Student: The target is a tetratricopeptide repeat protein from Gammaproteobacteria.

Target sequence: AYKQGNISQALALYAPLAQQSGAQGASAKLFRADVLRHNKDLPQAEQTLRSLLNDDPQNAAARENLYYVLREQNKSAEAQAMLQT

Starting nanobody, numbered sequentially along the chain: QVQLQESGGGLVQAGGSLRLSCAASGNNVSLNYSGWYRQAPGKEREFVAGILRSGGTLYADSVKGRFTISRDNAKNTVYLQMNSLKPEDTAVYYCAVVRLSDGGPPYVNVYWGQGTQVTVSS

Computed backbone of the complex, before any changes:
């Protein structure tokens, strides 16, 4: 095993790819958002997912993740909007 | 606690293929976020390929079209199929797995394997 909890190391793993457009950039942003959410940095997770949805509005994984991030922030109306296609 | 064991490395001629495996063991193992990295002598460790919970895959530009990452959750194993190998692919290949908390205090951790040598002769 390596070290206990290291958010900076996890975020660094795919960081260069998160700036790419297209499928790889979307995947790197999904990872970043999930790491941020599990670290309870909900505002940055939300920002990352909204950035992804600006580029790819039909990304189902991003909508689902954003729903949970908004629910965790008690933004219920915005969360409900993510469930509509 | 997660332990990772790579296998499948070796010596191969340019143009050849190898398949690397990374078997994960431990309590509540999850391969939702796993990847492969490599380090050649005198160089920094660099990203090769990754796979996400959704199944989405990521590749470094230098390996796109030649390498394929996959996983088998039933066997707790991540694979890297390496085709059309070049001498510049020579490196020690490491697998990595990210573990995220399921609740409770925030927890994010990265686990690394010991590495497996890949050598591509010209």
């Amino acid at each position: 095993a390596y070290k206990q909890g290291n958010i900076s190391q996890a975020l660094a793993l795919y960081a260069p790819l998160a700036q790419q457009s297209g499928a790889q950039g979307a995947s790197a942003k999904l990872f970043r958002a999930d790491v941020l959410r599990h670290n309870k940095d909900l505002p940055q997770a939300e920002q990352t997912l909204r950035s992804l949805l600006n580029d790819d509005p039909q990304n189902a994984a991003a909508r689902e993740n954003l729903y949970y991030v908004l629910r965790e922030q008690n933004k219920s109306a915005e969360a409900q909007a993510m469930l509509q296609t | 606690q997660v332990q990772l064991q790579e296998s499948g490395g070796g010596l191969v001629q340019a143009g050849g293929s190898l398949r690397l495996s990374c078997a994960a063991s431990g309590n509540n193992v999850s391969l939702n976020y796993s990847g492969w990295y490599r380090q050649a002598p005198g160089k920094e460790r660099e990203f090769v390929a990754g796979i996400l919970r959704s199944g989405g895959t990521l590749y470094a530009d230098s390996v796109k079209g030649r390498f394929t990452i996959s996983r088998d959750n039933a066997k707790n194993t991540v694979y890297l199929q390496m085709n059309s190998l070049k001498p510049e692919d020579t490196a020690v290949y490491y697998c990595a797995v990210v573990r995220l908390s399921d609740g409770g205090p925030p927890y994010v951790n990265v686990y690394w394997g010991q590495g497996t040598q890949v050598t591509v002769s010209s």

Tutor: Every structure and every effect on binding here is computed, not measured.

Student: In the binder's CDR3, L100 packs against target D34, V35 and H38, and P106 against target K40. If I introduce L100I and P106L, does predicted binding go down?

Tutor: Yes, it drops, and no reliable pose emerges. Isoleucine branches closer to the backbone and losing proline frees the loop, so either edit might disturb its shape.

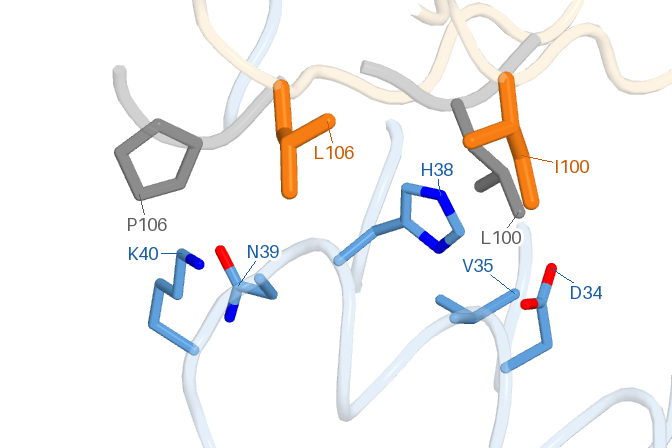
Binder edits L100I and P106L near target D34, V35, H38 and K40, with old side chains gray, new ones orange and target residues blue. Here and below, any dashes link polar atoms that lie close in one sampled model; the text follows the consensus of the predictions, so the two can differ.

Student: Say what L100G, Y107W and Y111H do to the interaction. Besides L100's contacts, binder Y107 grazes target H38, and Y111 has no steady partner.

Tutor: They loosen the predicted interaction greatly, leaving the pose uncertain. Glycine removes L100's packing, a plausible cost, though the aromatic swaps may contribute.

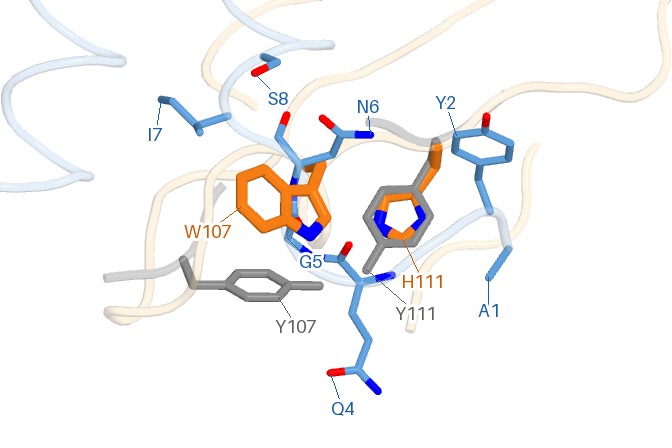
Y107W and Y111H, laid onto the parent's pose, near target Y2, N6 and I7.

Student: Binder G35 in CDR1 has no steady contact, while Y59 in CDR2 hydrogen-bonds through its backbone to target Q24. Is the G35K, Y59Q mutant stronger or weaker than the parent sequence?

Tutor: Much weaker in the prediction, with no dependable pose. A backbone bond needs no particular side chain, so perhaps lysine lacks room or the tyrosine supports the nanobody's fold.

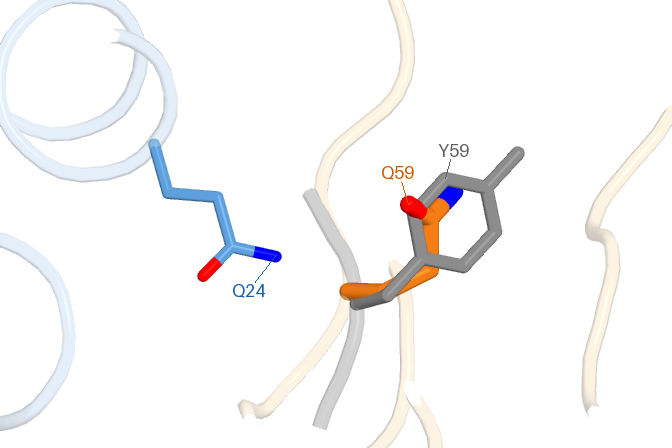
Y59Q beside target Q24.

Student: Are G56H, L58V and Y107F likely to be harmful? In CDR2, G56 has no steady partner and L58 lies against target Y14, L17 and Q24; Y107 brushes target H38.

Tutor: No, they are predicted to be neutral. V58 keeps target L17 and Q24 but loses Y14, H56 skims target S27, and F107 still brushes H38. A smaller hydrophobic residue at 58 seems tolerable in this combination.

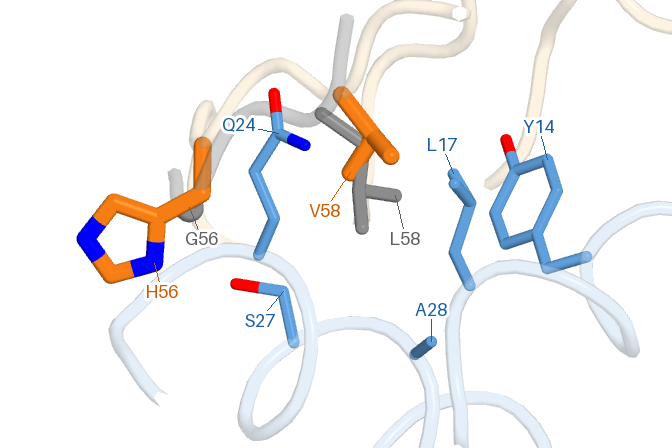
L58V and G56H near target Y14, L17, Q24 and S27.

Student: Binder V110 in CDR3 nestles against target Q9, A10 and L13. Evaluate V110W: better binder, worse binder, or equivalent?

Tutor: A far worse predicted binder, with no trustworthy pose. Tryptophan is probably too bulky to sit against this stretch of helix.

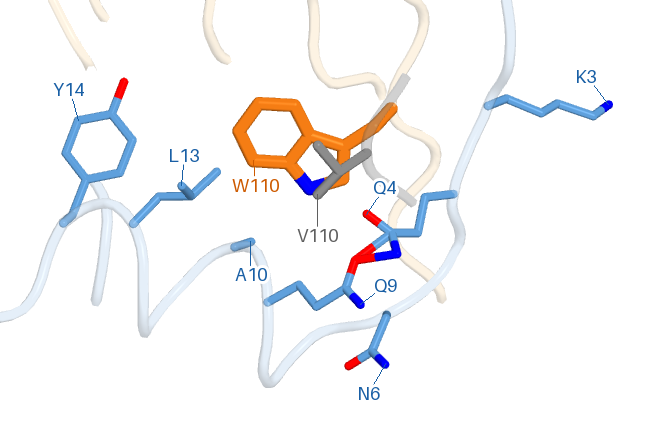
V110W near target Q9, A10 and L13.

Student: Binder Y33 in CDR1 packs against target F31 and D34 and hydrogen-bonds to D34. If I introduce Y33H, does predicted binding go down?

Tutor: No, it goes up, and this mutant becomes the parent sequence. Histidine keeps the same packing and hydrogen bond, while binder L100 slips off target D34. The smaller polar ring may fit better, but the contacts alone don't explain the gain.

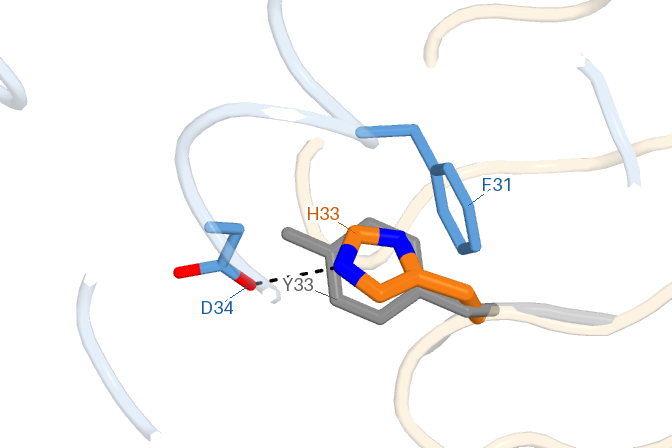
Y33H beside target F31 and D34.

Student: Say what H33F, G56T and L58Y do. H33 holds target F31 and D34, G56 grazes target S27, and L58 now lies across target Y14, L17, Q24, S27 and A28.

Tutor: They loosen the predicted interaction. T56 packs against target Q24 and S27, and Y58 hydrogen-bonds to the target backbone at Q24 and A28. But F33 cannot hydrogen-bond to target D34, binder R53 loses its salt bridge to that aspartate, and binder S34 loses its bond to target Y14. The new contacts apparently don't repay those losses.

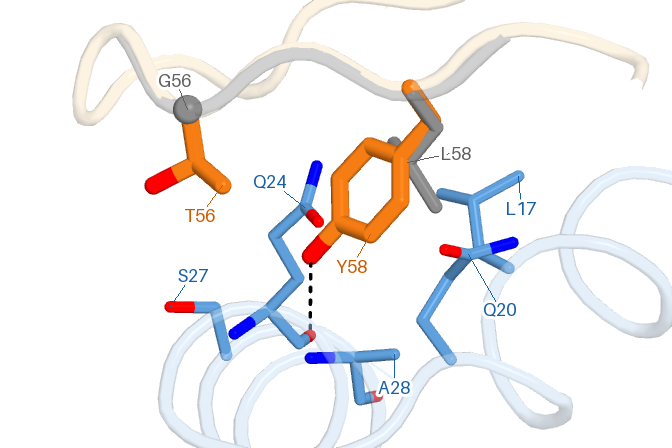
L58Y and G56T near target L17, Q20, Q24, S27 and A28, with the old binder laid onto the new pose.

Student: Binder R53 in CDR2 pairs with target D34, though near the like-charged R37. In CDR3, V108 contacts target I7, V35 and H38, and N109 skims target N6. Is the R53G, V108L, N109R mutant stronger or weaker?

Tutor: Far weaker, by prediction. G53 has no steady contact, L108 packs only against target N6, and R109 merely skims it. Binder L100 and P106 lose contacts too. Both the missing salt bridge and the shifted CDR3 could be responsible.

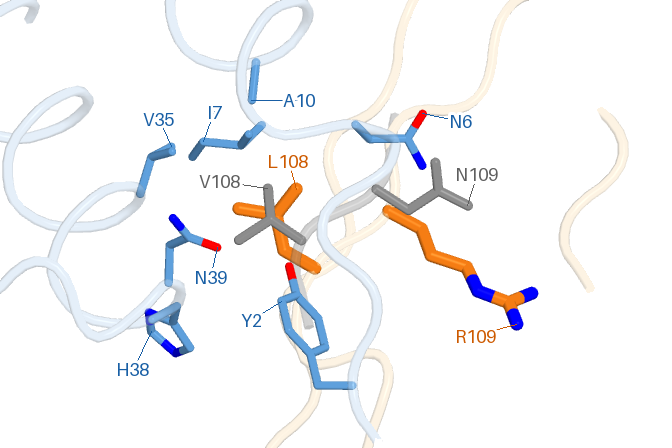
V108L and N109R near target N6, I7, V35 and H38.

Student: Are V29I and L58M likely to be harmful? V29 in CDR1 has no steady partner, and L58 covers the target patch around Y14 and L17.

Tutor: No, they are predicted to help, and both enter the parent sequence. I29 still has no partner, and M58 keeps target Y14, L17, S27 and A28 while releasing Q24. Flexible methionine may settle better, or isoleucine may steady CDR1; the contacts don't say which.

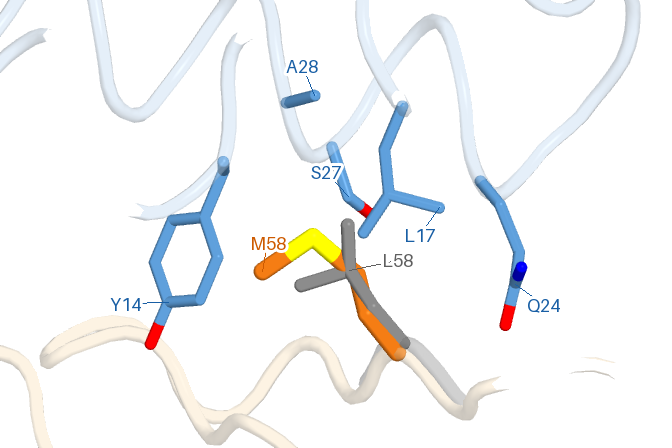
L58M near target Y14, L17, Q24, S27 and A28.

Student: Evaluate M58H, which replaces that methionine lying on target Y14, L17, S27 and A28.

Tutor: A worse predicted binder. Histidine retains target Y14 and S27 but loses L17 and A28, suggesting that a rigid polar ring suits this largely hydrophobic patch poorly.

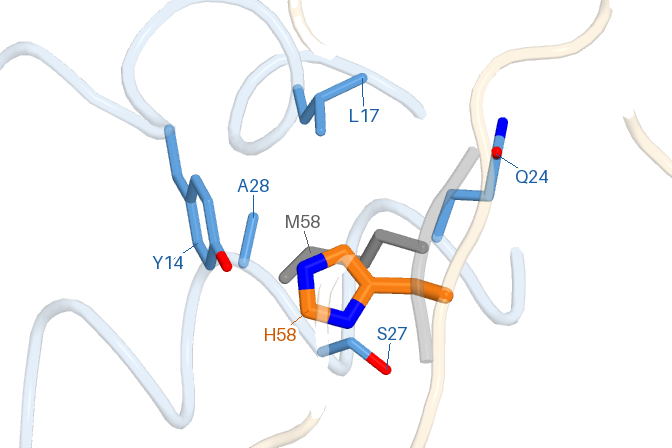
M58H near target Y14, L17, S27 and A28.

Student: M58 covers that same patch, while in CDR3, S101 hydrogen-bonds to the backbone of target H38 and D102 has no steady contact. If I introduce M58L, S101R and D102G, does predicted binding go down?

Tutor: No, it holds steady. L58 covers the patch and regains target Q24. Neither R101 nor G102 has a partner, but binder Y107 takes over target N39 and K40 from P106, which may compensate. Leucine and methionine both appear workable at 58.

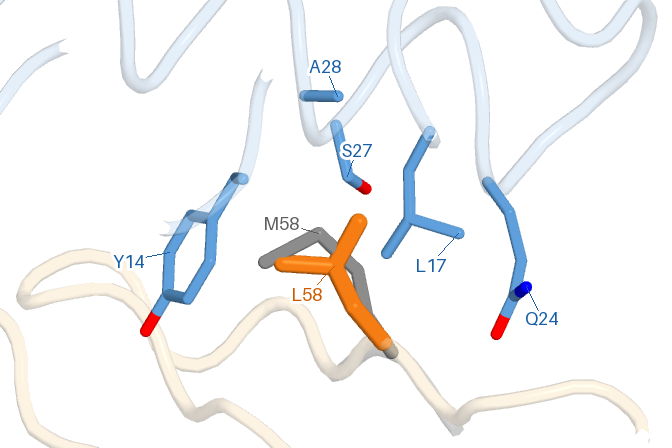
M58L near target Y14, L17, Q24, S27 and A28.

Student: Say what L52H and R53N do. In CDR2, L52 rests on target S27 and F31, and R53 forms the salt bridge with target D34.

Tutor: They sharply loosen the predicted interaction. H52 packs against target L30 and F31 and hydrogen-bonds to D34, which N53 hardly reaches. A neutral hydrogen bond may be a poor substitute for the charge pair, although neither edit is tested alone.

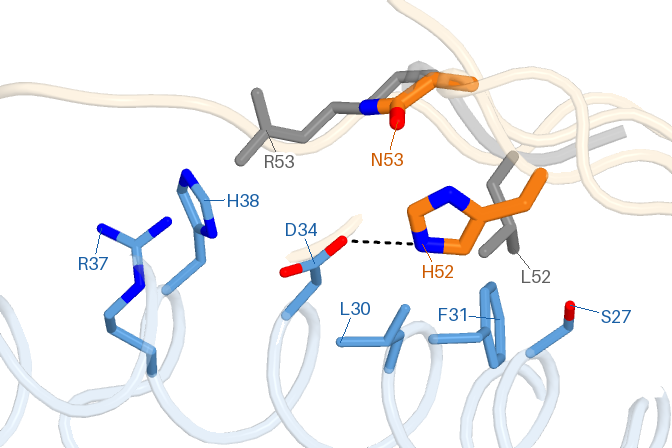
L52H and R53N near target S27, L30, F31 and D34.

Student: What about L52K alone, at that spot on target S27 and F31: stronger or weaker than the parent sequence?

Tutor: Neither; it is predicted to bind equivalently, so leucine stays. Lysine keeps both contacts and adds a hydrogen bond to target S27. Its long carbon chain probably stands in for leucine.

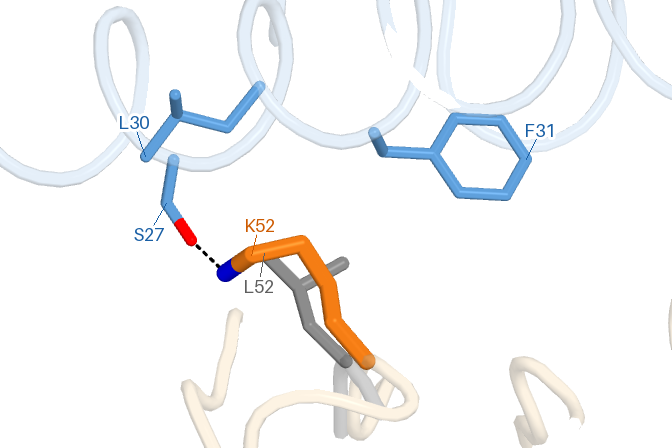
L52K near target S27, L30 and F31.

Student: Are S54N, G56E and V110L likely to be harmful? S54 and G56 in CDR2 have no steady contacts, and V110 sits on target Q9, A10 and L13.

Tutor: No, the prediction is that they help, and all three join the parent sequence. N54 grazes target L30, E56 hydrogen-bonds to target S27, and L110 packs against target N6, Q9 and L13. Binder V98 picks up target A10, and Y107 gains target H38 and N39 as S101 and P106 let go. The new bond or leucine's modest extra reach could explain the gain, but neither is isolated.

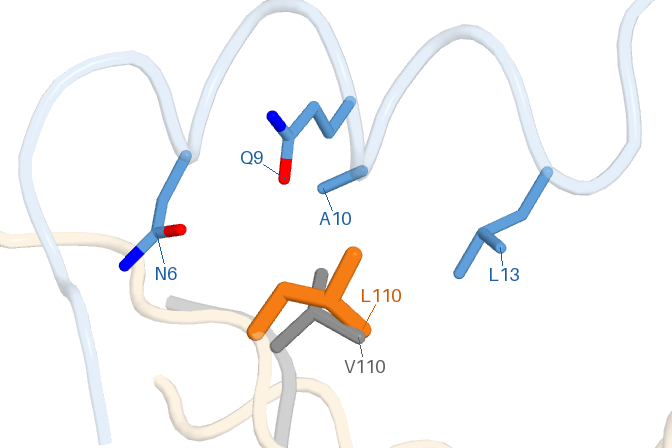
V110L near target N6, Q9, A10 and L13.

Student: Binder D102 now just brushes target H38. Evaluate D102G: better, worse, or equivalent?

Tutor: Equivalent in the prediction, and the aspartate stays. Glycine makes no steady contact, so that light touch seems to contribute little.

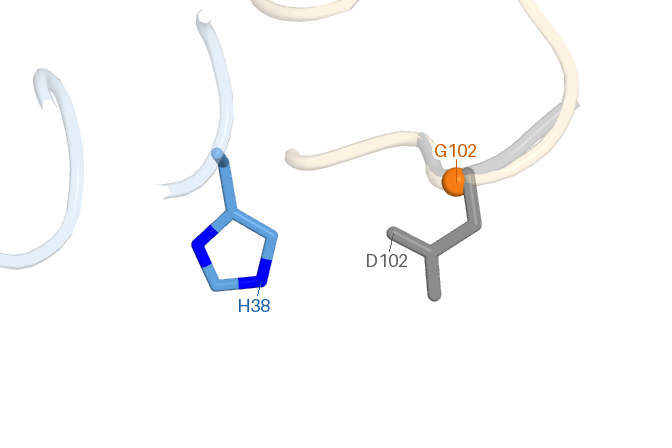
D102G beside target H38.

Student: Binder S34 hydrogen-bonds through its backbone to target Y14, L52 rests on target S27 and F31, and E56 bonds to S27. If I introduce S34N, L52F and E56I, does predicted binding go down?

Tutor: Yes, it drops steeply. F52 adds packing against target Y14, but N34 and I56 make only glancing contacts, and binder H33 stops packing against target D34. Lost hydrogen bonds or crowding around Y14 may be the cause.

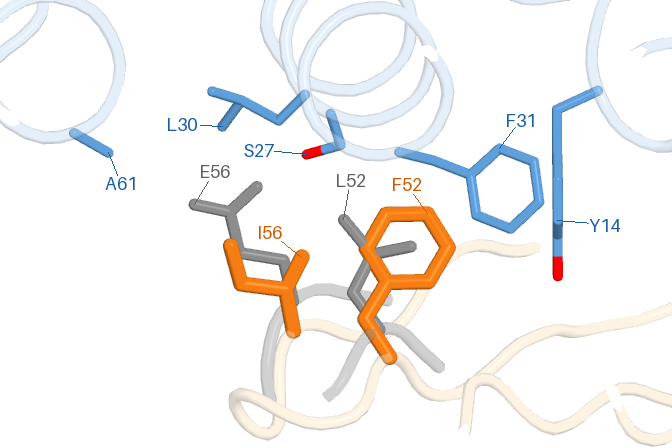
L52F and E56I near target Y14, S27, L30 and F31.

Student: Say what H33N, Y59R and L110M do. H33 holds target F31 and D34, Y59's backbone bonds to target Q24, and L110 covers target N6, Q9 and L13.

Tutor: They loosen the predicted interaction greatly, and the pose becomes unreliable. Losing the ring at 33 might weaken packing against target F31, but any of the three could be at fault.

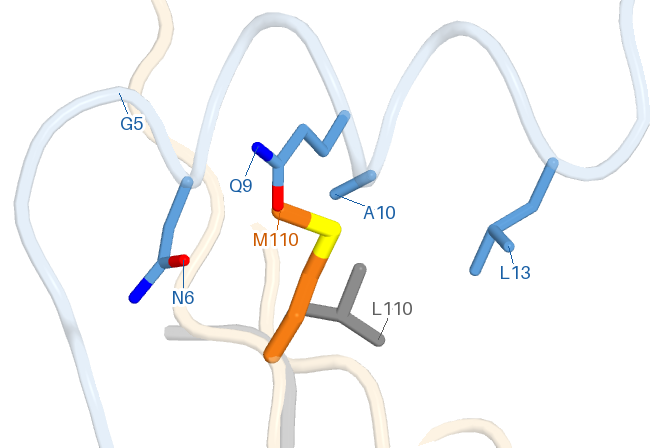
L110M, laid onto the parent's pose, near target N6, Q9, A10 and L13.

Student: Which design comes out best overall?

Tutor: The one carrying V29I, Y33H, S54N, G56E, L58M and V110L. It is predicted to bind far better than the starting nanobody, with a confidently modelled interface.

Final sequence: QVQLQESGGGLVQAGGSLRLSCAASGNNISLNHSGWYRQAPGKEREFVAGILRNGETMYADSVKGRFTISRDNAKNTVYLQMNSLKPEDTAVYYCAVVRLSDGGPPYVNLYWGQGTQVTVSS

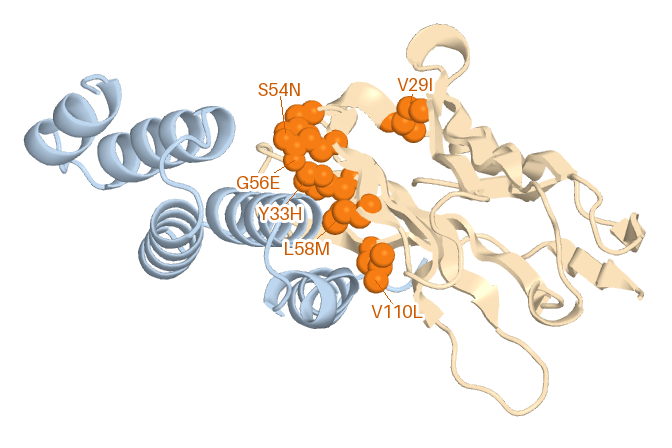
The final complex, with the target pale blue, the binder pale orange and side chains that differ from the start as orange spheres.

Student: What does this target want from a binder?

Tutor: The predictions favor hydrophobic cover for its helices, combined with polar partners for target D34. At binder position 33, they favor histidine, a small ring that packs against target F31 and hydrogen-bonds to D34. At 53, they favor arginine for the salt bridge, although it is only ever replaced alongside other edits.

Around target Y14, L17 and S27, they favor methionine or leucine at binder 58 and leucine or lysine at 52, with glutamate at 56 offering a hydrogen bond. Binder S34 and Y59 supply backbone bonds, and framework Y37, F47 and W112 cover target L13, Y14 and L17. In CDR3, moderately sized aliphatic residues fit at 98, 100, 108 and 110, with Y107 against target H38 to K40, while the side chain at 102 appears dispensable.

The clearest things to avoid are tryptophan at 110 and histidine at 58, each predicted to weaken binding on its own. Mutants that replace L100, R53 or Y59 also fare poorly, though their accompanying edits may share the blame.